The antibody Fv studied here covers a short loop and the neighbouring helical surface of a bacterial protein containing a group II intron maturase-specific domain. The loop presents an arginine and two aromatic rings, and the helix after it offers mostly small or nonpolar side chains. All structures and outcomes below come from prediction rather than measurement, and real binding may differ.

Target sequence, possibly one domain of the protein: MTGSSLADLAREINPIVRGWIGYYGRFYPSELVKSLKRINHYLMRWAMQKYKRLRRRRMRAWDGLGKAARLYPGLFAHWKLVRP

Starting Fv: VH: QVQLKQSGPGLVQPSQSLSITCTVSGFSLTSYAVHWVRQSPGKGLEWLGVIDDRGIKAYNTPFTSRLSINKDNSKSQVFFKMNSLQSNDTAIYYCARLPSGLYSEGGYWGQGTLVTVSA VL: DILLTQSPVILSVSPGERVSFSCRASQSVLTFLHWYQQRTNGSPRLLIKYADTLDDGIPSRFSGSGSGTDFTLSINSVESEDIADYYCQQSAKLPYTFGAGTKLELK

Predicted complex (target, then binder):
């Protein structure tokens, strides 16, 4: 099921991402922000591969990911800092 | 009201150690990092190091062999010690809360300690 | 280390004029760039944090802009109390670095 798969992914990566925010956010915030933006690109590509309707449709995948982040800003630990 | 007050000797003998105590009020050392910065005519403003809320330290590379920063949270004091001073270490030394991280409140500086190292 | 280059070295203006200070970083600091004022015999005073945000108690005639490598501090109408040195500082990564400063003086 599509929604549970995204939530499962968030559960897997959030502890790692929270660790990065805690370790790098104090004194290396620019490197942290760059890395968090890459996670959003990974999520966009993951959605394009996961969902048949989004294959070869980068803009729709971005729009869908952005809508999810606006509706559920706490789903991924980094979305309060860097939203798609 | 946030304040950082510096004490310690203003004049230092050549080749000796410099010790400065920064006493803070209006905030807890368990919640904020304290940075050390010096200002000299030759090099301007120069970041020296930091001790963070957890007690983790980082030093600017040229100073790693002779700089020690410690703190006592219960006394609200941060201790700066630099060994083997030379004439080019003459500067005003500050303790400060600087803007850091993604959302930090900062911008509070001590009054400065003028350190003169005679040749 | 990230080098911050400030220009010009000296700004000479009349009261009421608009003035701008430049700070360029040798690599991107995103928005982790801050501006300080230092009057003679004083400690640095934070004016602008995170490129464009006024610190508490700073007059609204001060403003900041920029991101990445090019940053500007502006005073829209200079007052005599604004005579000071102005510095930029990056907090993008350790070691933190400062620009060499721009001196503001009145004609």
């Amino acid at each position: 099921m599509t929604g549970s798969s995204l939530a499962d992914l968030a559960r897997e990566i959030n502890p790692i991402v929270r660790g990065w925010i805690g370790y790098y956010g104090r004194f290396y915030p620019s490197e942290l922000v760059k890395s968090l933006k890459r996670i959003n690109h990974y999520l966009m590509r993951w959605a394009m591969q996961k969902y048949k309707r989004l294959r070869r449709r980068r803009m729709r995948a971005w729009d869908g990911l952005g809508k999810a982040a606006r509706l559920y800003p706490g789903l991924f630990a980094h979305w309060k800092l860097v939203r798609p | 009201q946030v304040q950082l007050k510096q004490s310690g000797p203003g004049l230092v003998q050549p080749s000796q150690s410099l010790s400065i105590t920064c006493t803070v009020s209006g905030f807890s050392l368990t919640s904020y990092a304290v940075h050390w910065v010096r200002q000299s005519p030759g090099k301007g403003l120069e970041w020296l190091g930091v001790i963070d809320d957890r007690g983790i330290k980082a030093y600017n590379t040229p100073f790693t062999s002779r700089l020690s920063i410690n703190k006592d949270n219960s006394k609200s004091q941060v201790f700066f010690k630099m060994n083997s001073l030379q004439s080019n270490d003459t500067a005003i030394y500050y303790c400060a809360r600087l803007p850091s991280g993604l959302y930090s409140e900062g911008g509070y500086w001590g009054q400065g300690t003028l350190v003169t190292v005679s040749a | 280390d990230i080098l911050l280059t400030q220009s010009p070295v000296i700004l000479s203006v009349s009261p009421g004029e608009r003035v701008s200070f430049s700070c360029r970083a040798s690599q991107s600091v995103l928005t982790f760039l801050h501006w300080y004022q230092q009057r003679t015999n004083g400690s640095p005073r934070l004016l602008i944090k995170y490129a464009d945000t006024l610190d508490d108690g700073i007059p609204s005639r001060f403003s900041g802009s920029g991101s990445g490598t090019d940053f500007t501090l502006s005073i829209n109408s200079v007052e005599s109390e604004d005579i000071a040195d102005y510095y930029c500082q990056q907090s993008a990564k350790l070691p933190y670095t400062f620009g060499a400063g721009t001196k503001l003086e009145l004609k």

H: and L: mark the binder's heavy and light chains, target residues have no prefix, and numbering is sequential along each chain.

At the start, H:D52 and H:D53 form salt bridges with R26, while H:R54 lies against it despite their shared charge. H:H35, H:V50, H:D52 and L:L94 surround F27, and L:K93 and L:L94 meet Y28. H:L102, L:L30 and L:F32 cover the helical patch around P29. Backbone hydrogen bonds join H:G101 to R26, L:L94 to F27 and L:A92 to S30. This design is the current lead until a variant improves on it.

H:R54→Q/L:A92→I gives a large predicted loss. The swaps remove the arginine beside R26 and put a branched side chain where the binder's backbone bonds to S30. Crowding there is plausible, but the variant has no reliable pose to confirm it.

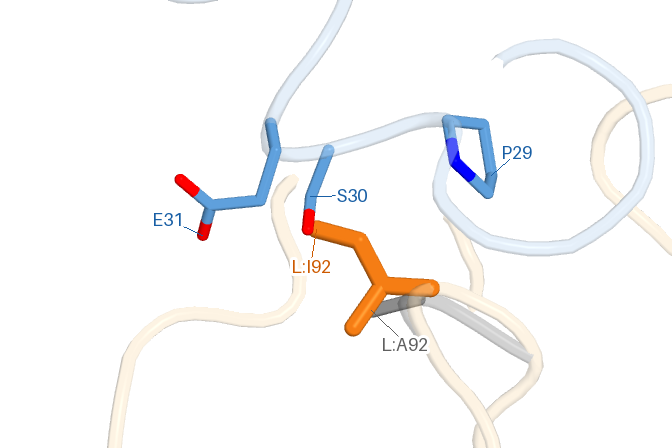
L:A92→I near P29, S30 and E31, overlaid on the earlier pose, with the old side chain gray, the new one orange and target residues blue. Only one of the repeated predictions is pictured each time, with dashes for its possible hydrogen bonds; some don't hold up in repeat predictions, and the text doesn't count them.

H:R54→A/H:G101→S is predicted to destabilize the complex. Alanine cannot reach along R26 as arginine does, and serine may restrict the backbone shape that lets H:G101 bond to R26. The binder's placement is uncertain, so neither explanation can be checked.

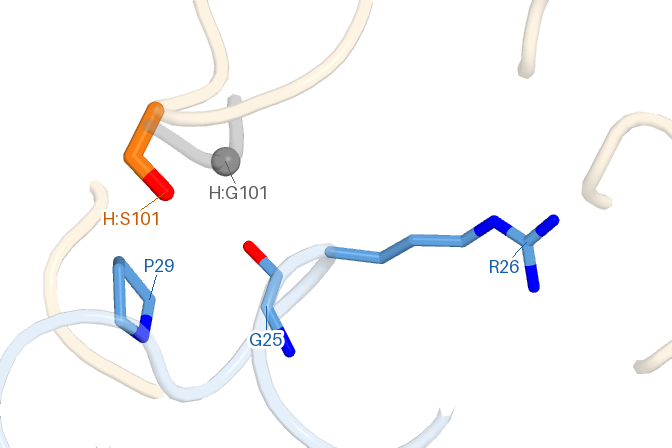
H:G101→S near G25, R26 and P29, overlaid on the earlier pose.

With H:S100→H/L:L30→V comes a predicted loss. A ring replaces a serine that only grazes R26 and F27, and the leucine resting on S30 and V33 is shortened. Too much bulk at one site or too little reach at the other could be responsible, though no dependable pose emerges.

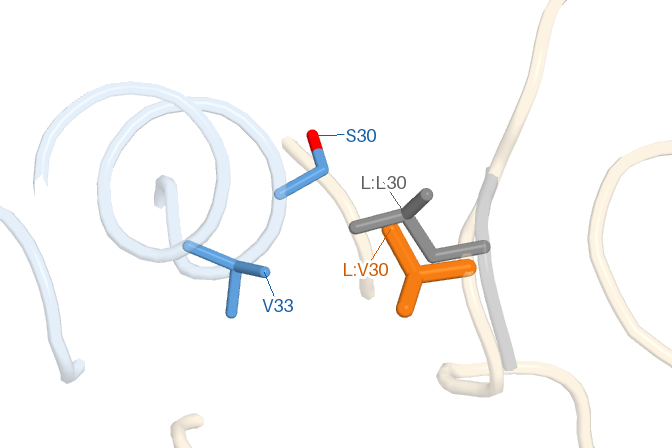
L:L30→V with S30 and V33.

H:A33→S/H:S100→T brings a predicted gain. Threonine adds a methyl group and settles against R26 and F27, and H:D52 now also packs against R26. H:S33 stays as marginal to F27 as the alanine was. A snugger fit at H:100 is the likelier cause, although the swaps are not tested separately. Both enter the current lead.

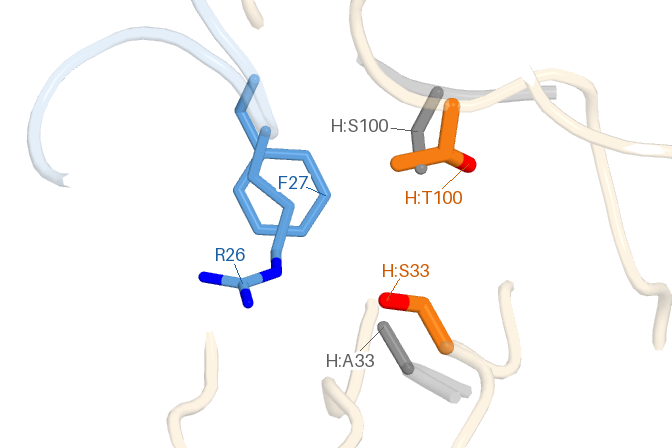
H:S100→T and H:A33→S with R26 and F27.

H:A58→H/H:L102→F is predicted to stabilize the complex. Histidine reaches F27, which alanine did not. Phenylalanine keeps the leucine's contacts with P29, L32 and L81 and extends to V33, as L:F32 gives up that contact. Both rings appear to cover more nonpolar surface, and the pair is carried forward.

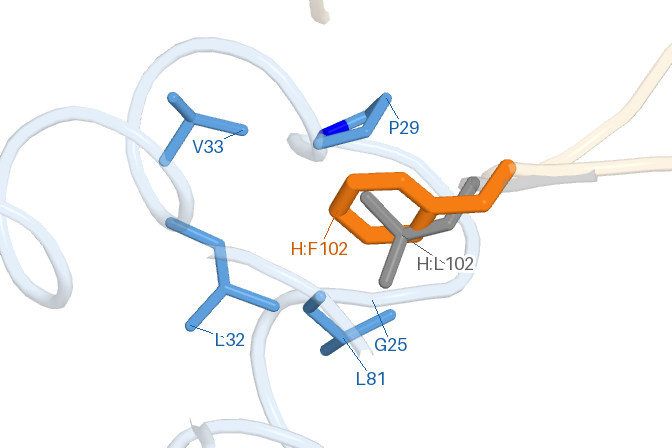
H:L102→F with G25, P29, L32, V33 and L81.

H:F102→K/L:F32→L/L:Y96→A results in a predicted loss. The rings on the helical patch go, along with a tyrosine that skims R26 and F27. None of the replacements holds a steady contact, and the binder adopts a different pose. Lysine's charge probably suits the nonpolar patch poorly, and the smaller residues may leave gaps.

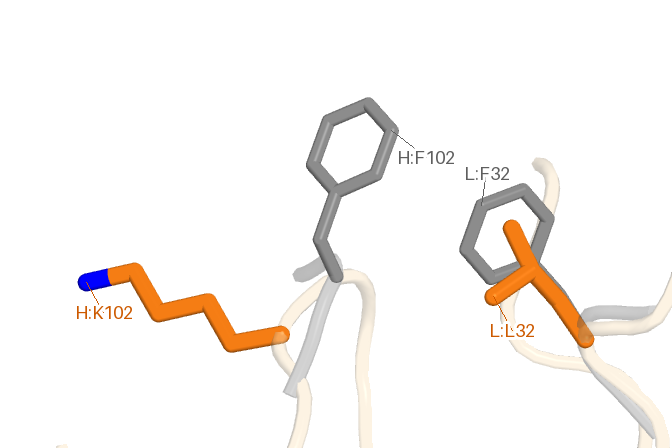
H:F102→K and L:F32→L, with the old binder overlaid on the new pose and no target residue close enough to draw.

H:P99→L/L:K93→R leaves predicted stability about unchanged. Neither residue at H:99 engages the target steadily, and arginine lies on Y28 as lysine does, consistent with their similar long, charged side chains. H:T100 loses its packing on R26. The current lead stays as it is.

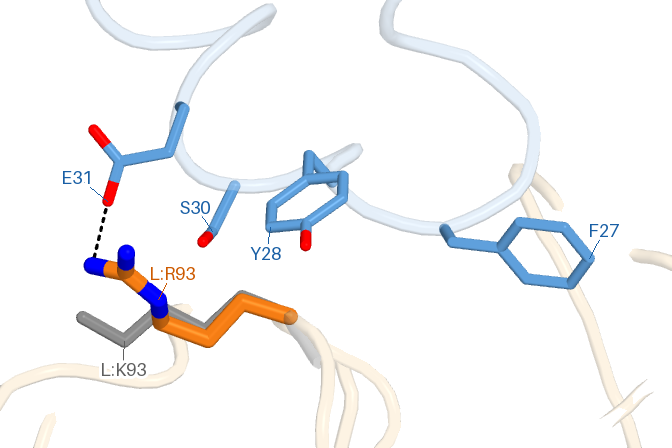
L:K93→R with F27, Y28, S30 and E31.

H:F102→L/L:F32→R is predicted to destabilize the complex severely. The leucine meets only G25, and the arginine keeps P29 but not S30. L:K93 gains a salt bridge with E31, but H:H35 comes off F27, and H:D52 and H:R54 stop packing on R26. Since leucine at H:102 covered the patch in earlier designs, suspicion falls on the new charge at L:32.

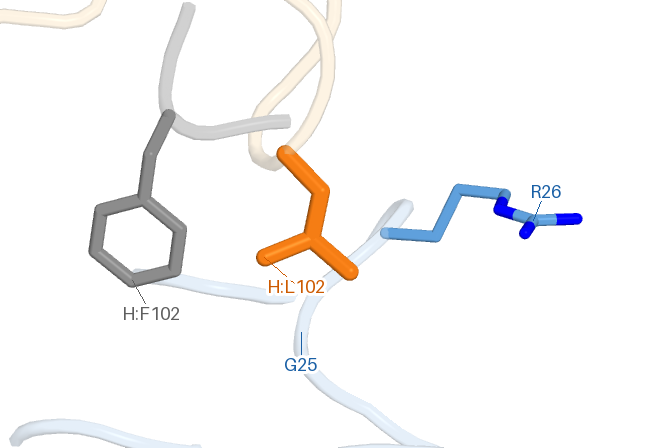
H:F102→L with G25 and R26, the old binder overlaid on the new pose.

For H:R54→D/L:K93→M, the result is a predicted loss. Aspartate might seem a natural partner for R26, yet it makes no lasting contact, and H:D52 loses its packing there too. Methionine keeps Y28 and adds E31. The arginine's long reach may therefore matter more than its unfavorable charge.

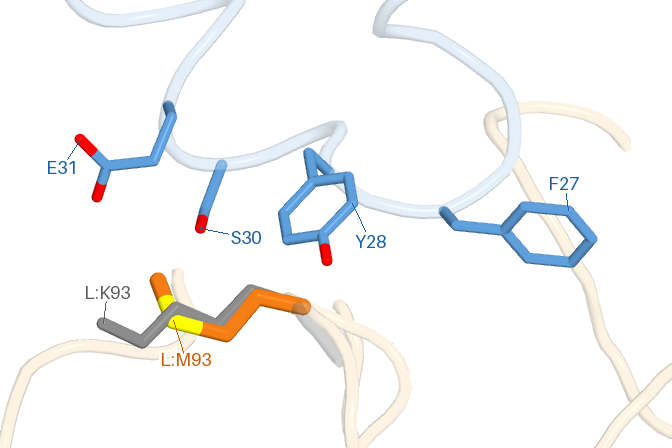
L:K93→M with F27, Y28, S30 and E31.

H:I56→N/L:Y96→F makes no clear predicted difference. H:56 has no steady target contact either way, and phenylalanine still brushes F27, so the tyrosine hydroxyl seems dispensable. H:D52 and H:R54 lose their packing on R26 without an evident cost, a caution against reading too much into that contact. Neither swap is kept.

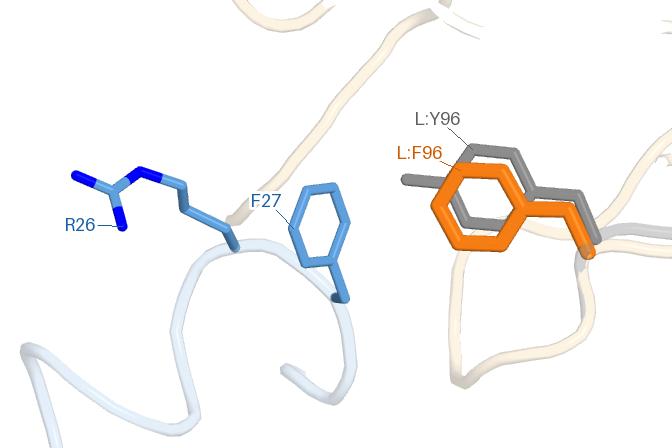
L:Y96→F with R26 and F27.

A large predicted loss follows H:R54→S/L:A92→V. The arginine beside R26 is again shortened, and no trustworthy pose remains. Even valine, which branches close to the backbone, may be too bulky for the approach to S30, though its effect cannot be separated from the serine's.

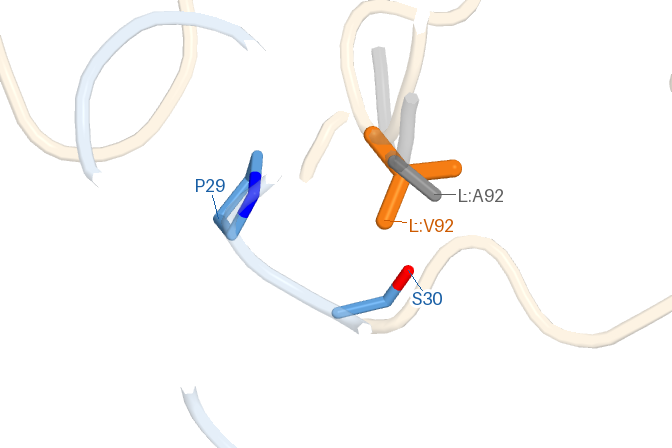
L:A92→V with P29 and S30.

L:S91→F/L:Y96→R is predicted to destabilize the complex. Despite its size, phenylalanine touches F27 and P29 as lightly as serine does. Arginine loses the tyrosine's faint contacts with R26 and F27, while L:F32 regains V33. These small shifts explain little, although a positive charge near R26 could be unfavorable.

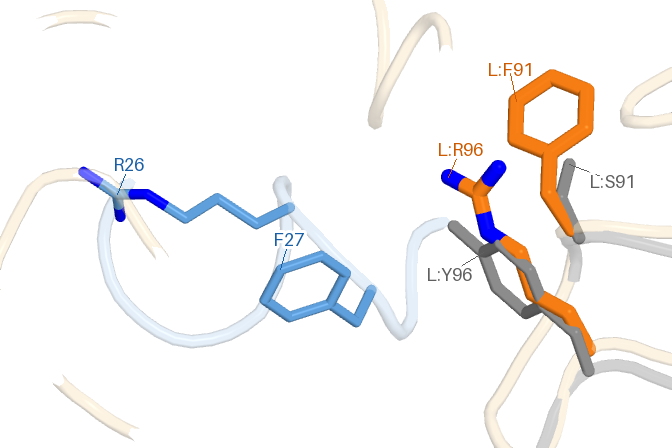
L:S91→F and L:Y96→R with R26 and F27.

L:F32→W/L:L94→Q produces a large predicted loss. A bigger ring must fit against P29 and S30, and a polar amide replaces the leucine that packs on F27 and Y28. Either could spoil a close nonpolar fit, but the modelled placement is too uncertain to say.

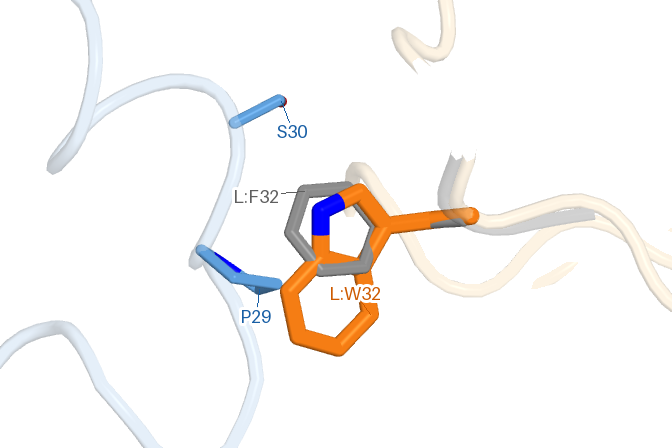
L:F32→W near P29 and S30, overlaid on the earlier pose.

H:R54→Q/L:A92→Y is predicted to destabilize the complex strongly, with no reliable pose. Isoleucine, valine and tyrosine at L:92 all accompany large losses, suggesting little room where the backbone meets S30. Each also comes with a swap at H:54, but the H:54 variants that keep L:A92 lose less.

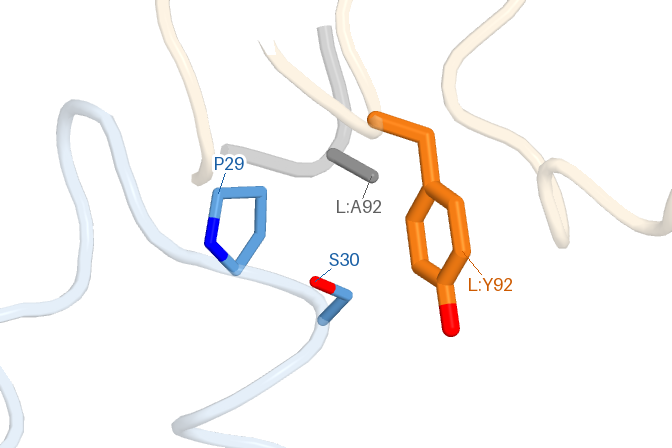
L:A92→Y with P29 and S30.

H:Y103→E/H:E105→H/L:K93→R yields a predicted gain. Neither heavy-chain position contacts the target steadily before or after, and arginine keeps the lysine's place on Y28, so the contacts at these sites do not explain the result. Because L:K93→R appeared earlier in a neutral variant, an indirect effect on the heavy chain's third binding loop is possible. All three swaps join the current lead.

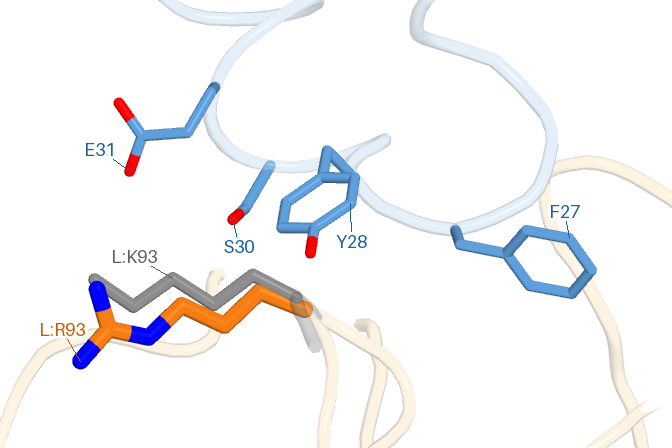
L:K93→R with F27, Y28, S30 and E31.

H:S33→L/H:F102→S/L:F32→A leads to a large predicted loss. In the current lead, H:F102 spans G25, P29, L32, V33 and L81, and L:F32 covers P29, S30 and V33. Small replacements presumably leave that surface bare, while leucine may crowd F27. The binder no longer has a well-defined placement.

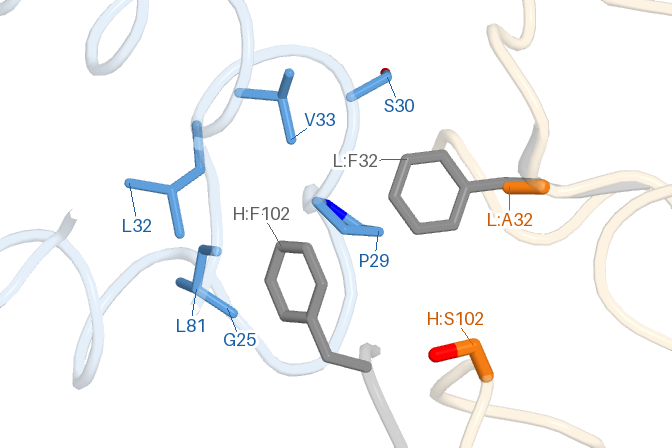
H:F102→S and L:F32→A near G25, P29, S30, L32, V33 and L81, overlaid on the earlier pose.

H:G101→D/L:R93→G/L:L94→D is predicted to destabilize the complex greatly. Aspartates replace the residues whose backbones bond to R26 and F27, and the side chains lying on Y28 are lost. Burying charge against this loop is probably costly, though without a credible pose the swaps cannot be told apart.

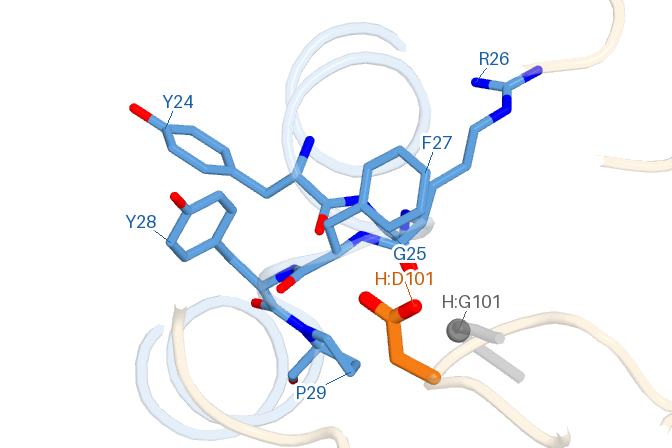
H:G101→D near Y24, G25, R26, F27, Y28 and P29, overlaid on the earlier pose.

The best design overall carries H:A33→S/H:A58→H/H:S100→T/H:L102→F/H:Y103→E/H:E105→H/L:K93→R. It shows a large predicted gain over the start, with moderate confidence in the modelled interface.

Final Fv: VH: QVQLKQSGPGLVQPSQSLSITCTVSGFSLTSYSVHWVRQSPGKGLEWLGVIDDRGIKHYNTPFTSRLSINKDNSKSQVFFKMNSLQSNDTAIYYCARLPTGFESHGGYWGQGTLVTVSA VL: DILLTQSPVILSVSPGERVSFSCRASQSVLTFLHWYQQRTNGSPRLLIKYADTLDDGIPSRFSGSGSGTDFTLSINSVESEDIADYYCQQSARLPYTFGAGTKLELK

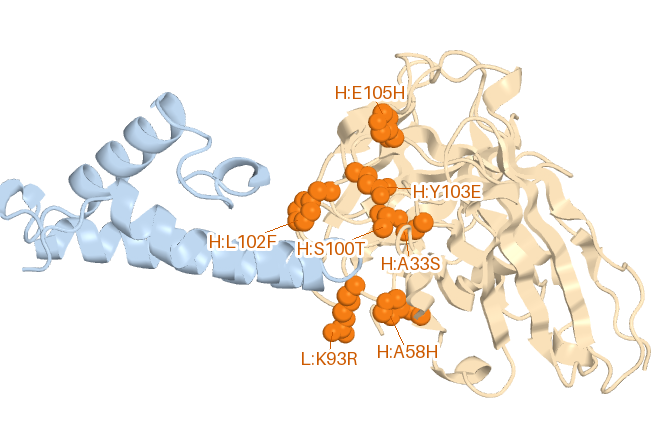
The whole final complex, with the target pale blue, the binder pale orange and side chains that differ from the start as orange spheres.

The predictions favor a binder that encloses the R26–F27–Y28 loop and covers the adjacent helical patch with hydrophobic side chains. R26 is best served by keeping the H:D53 salt bridge, with H:D52, H:R54 and a compact H:T100 alongside. F27 suits a close surround of H:H35, H:V50, H:H58 and L:L94, and Y28 accepts a long side chain such as arginine or lysine at L:93. Phenylalanines at H:102 and L:32, supported by L:L30, are favored over the patch around P29 and V33.

Because swaps were made in groups, the cautions about single positions are inferences. The predictions favor keeping H:G101 and L:A92 small where backbones meet, and they disfavor shortening H:R54, putting polar residues at L:94, or placing charged or small side chains against the helical patch.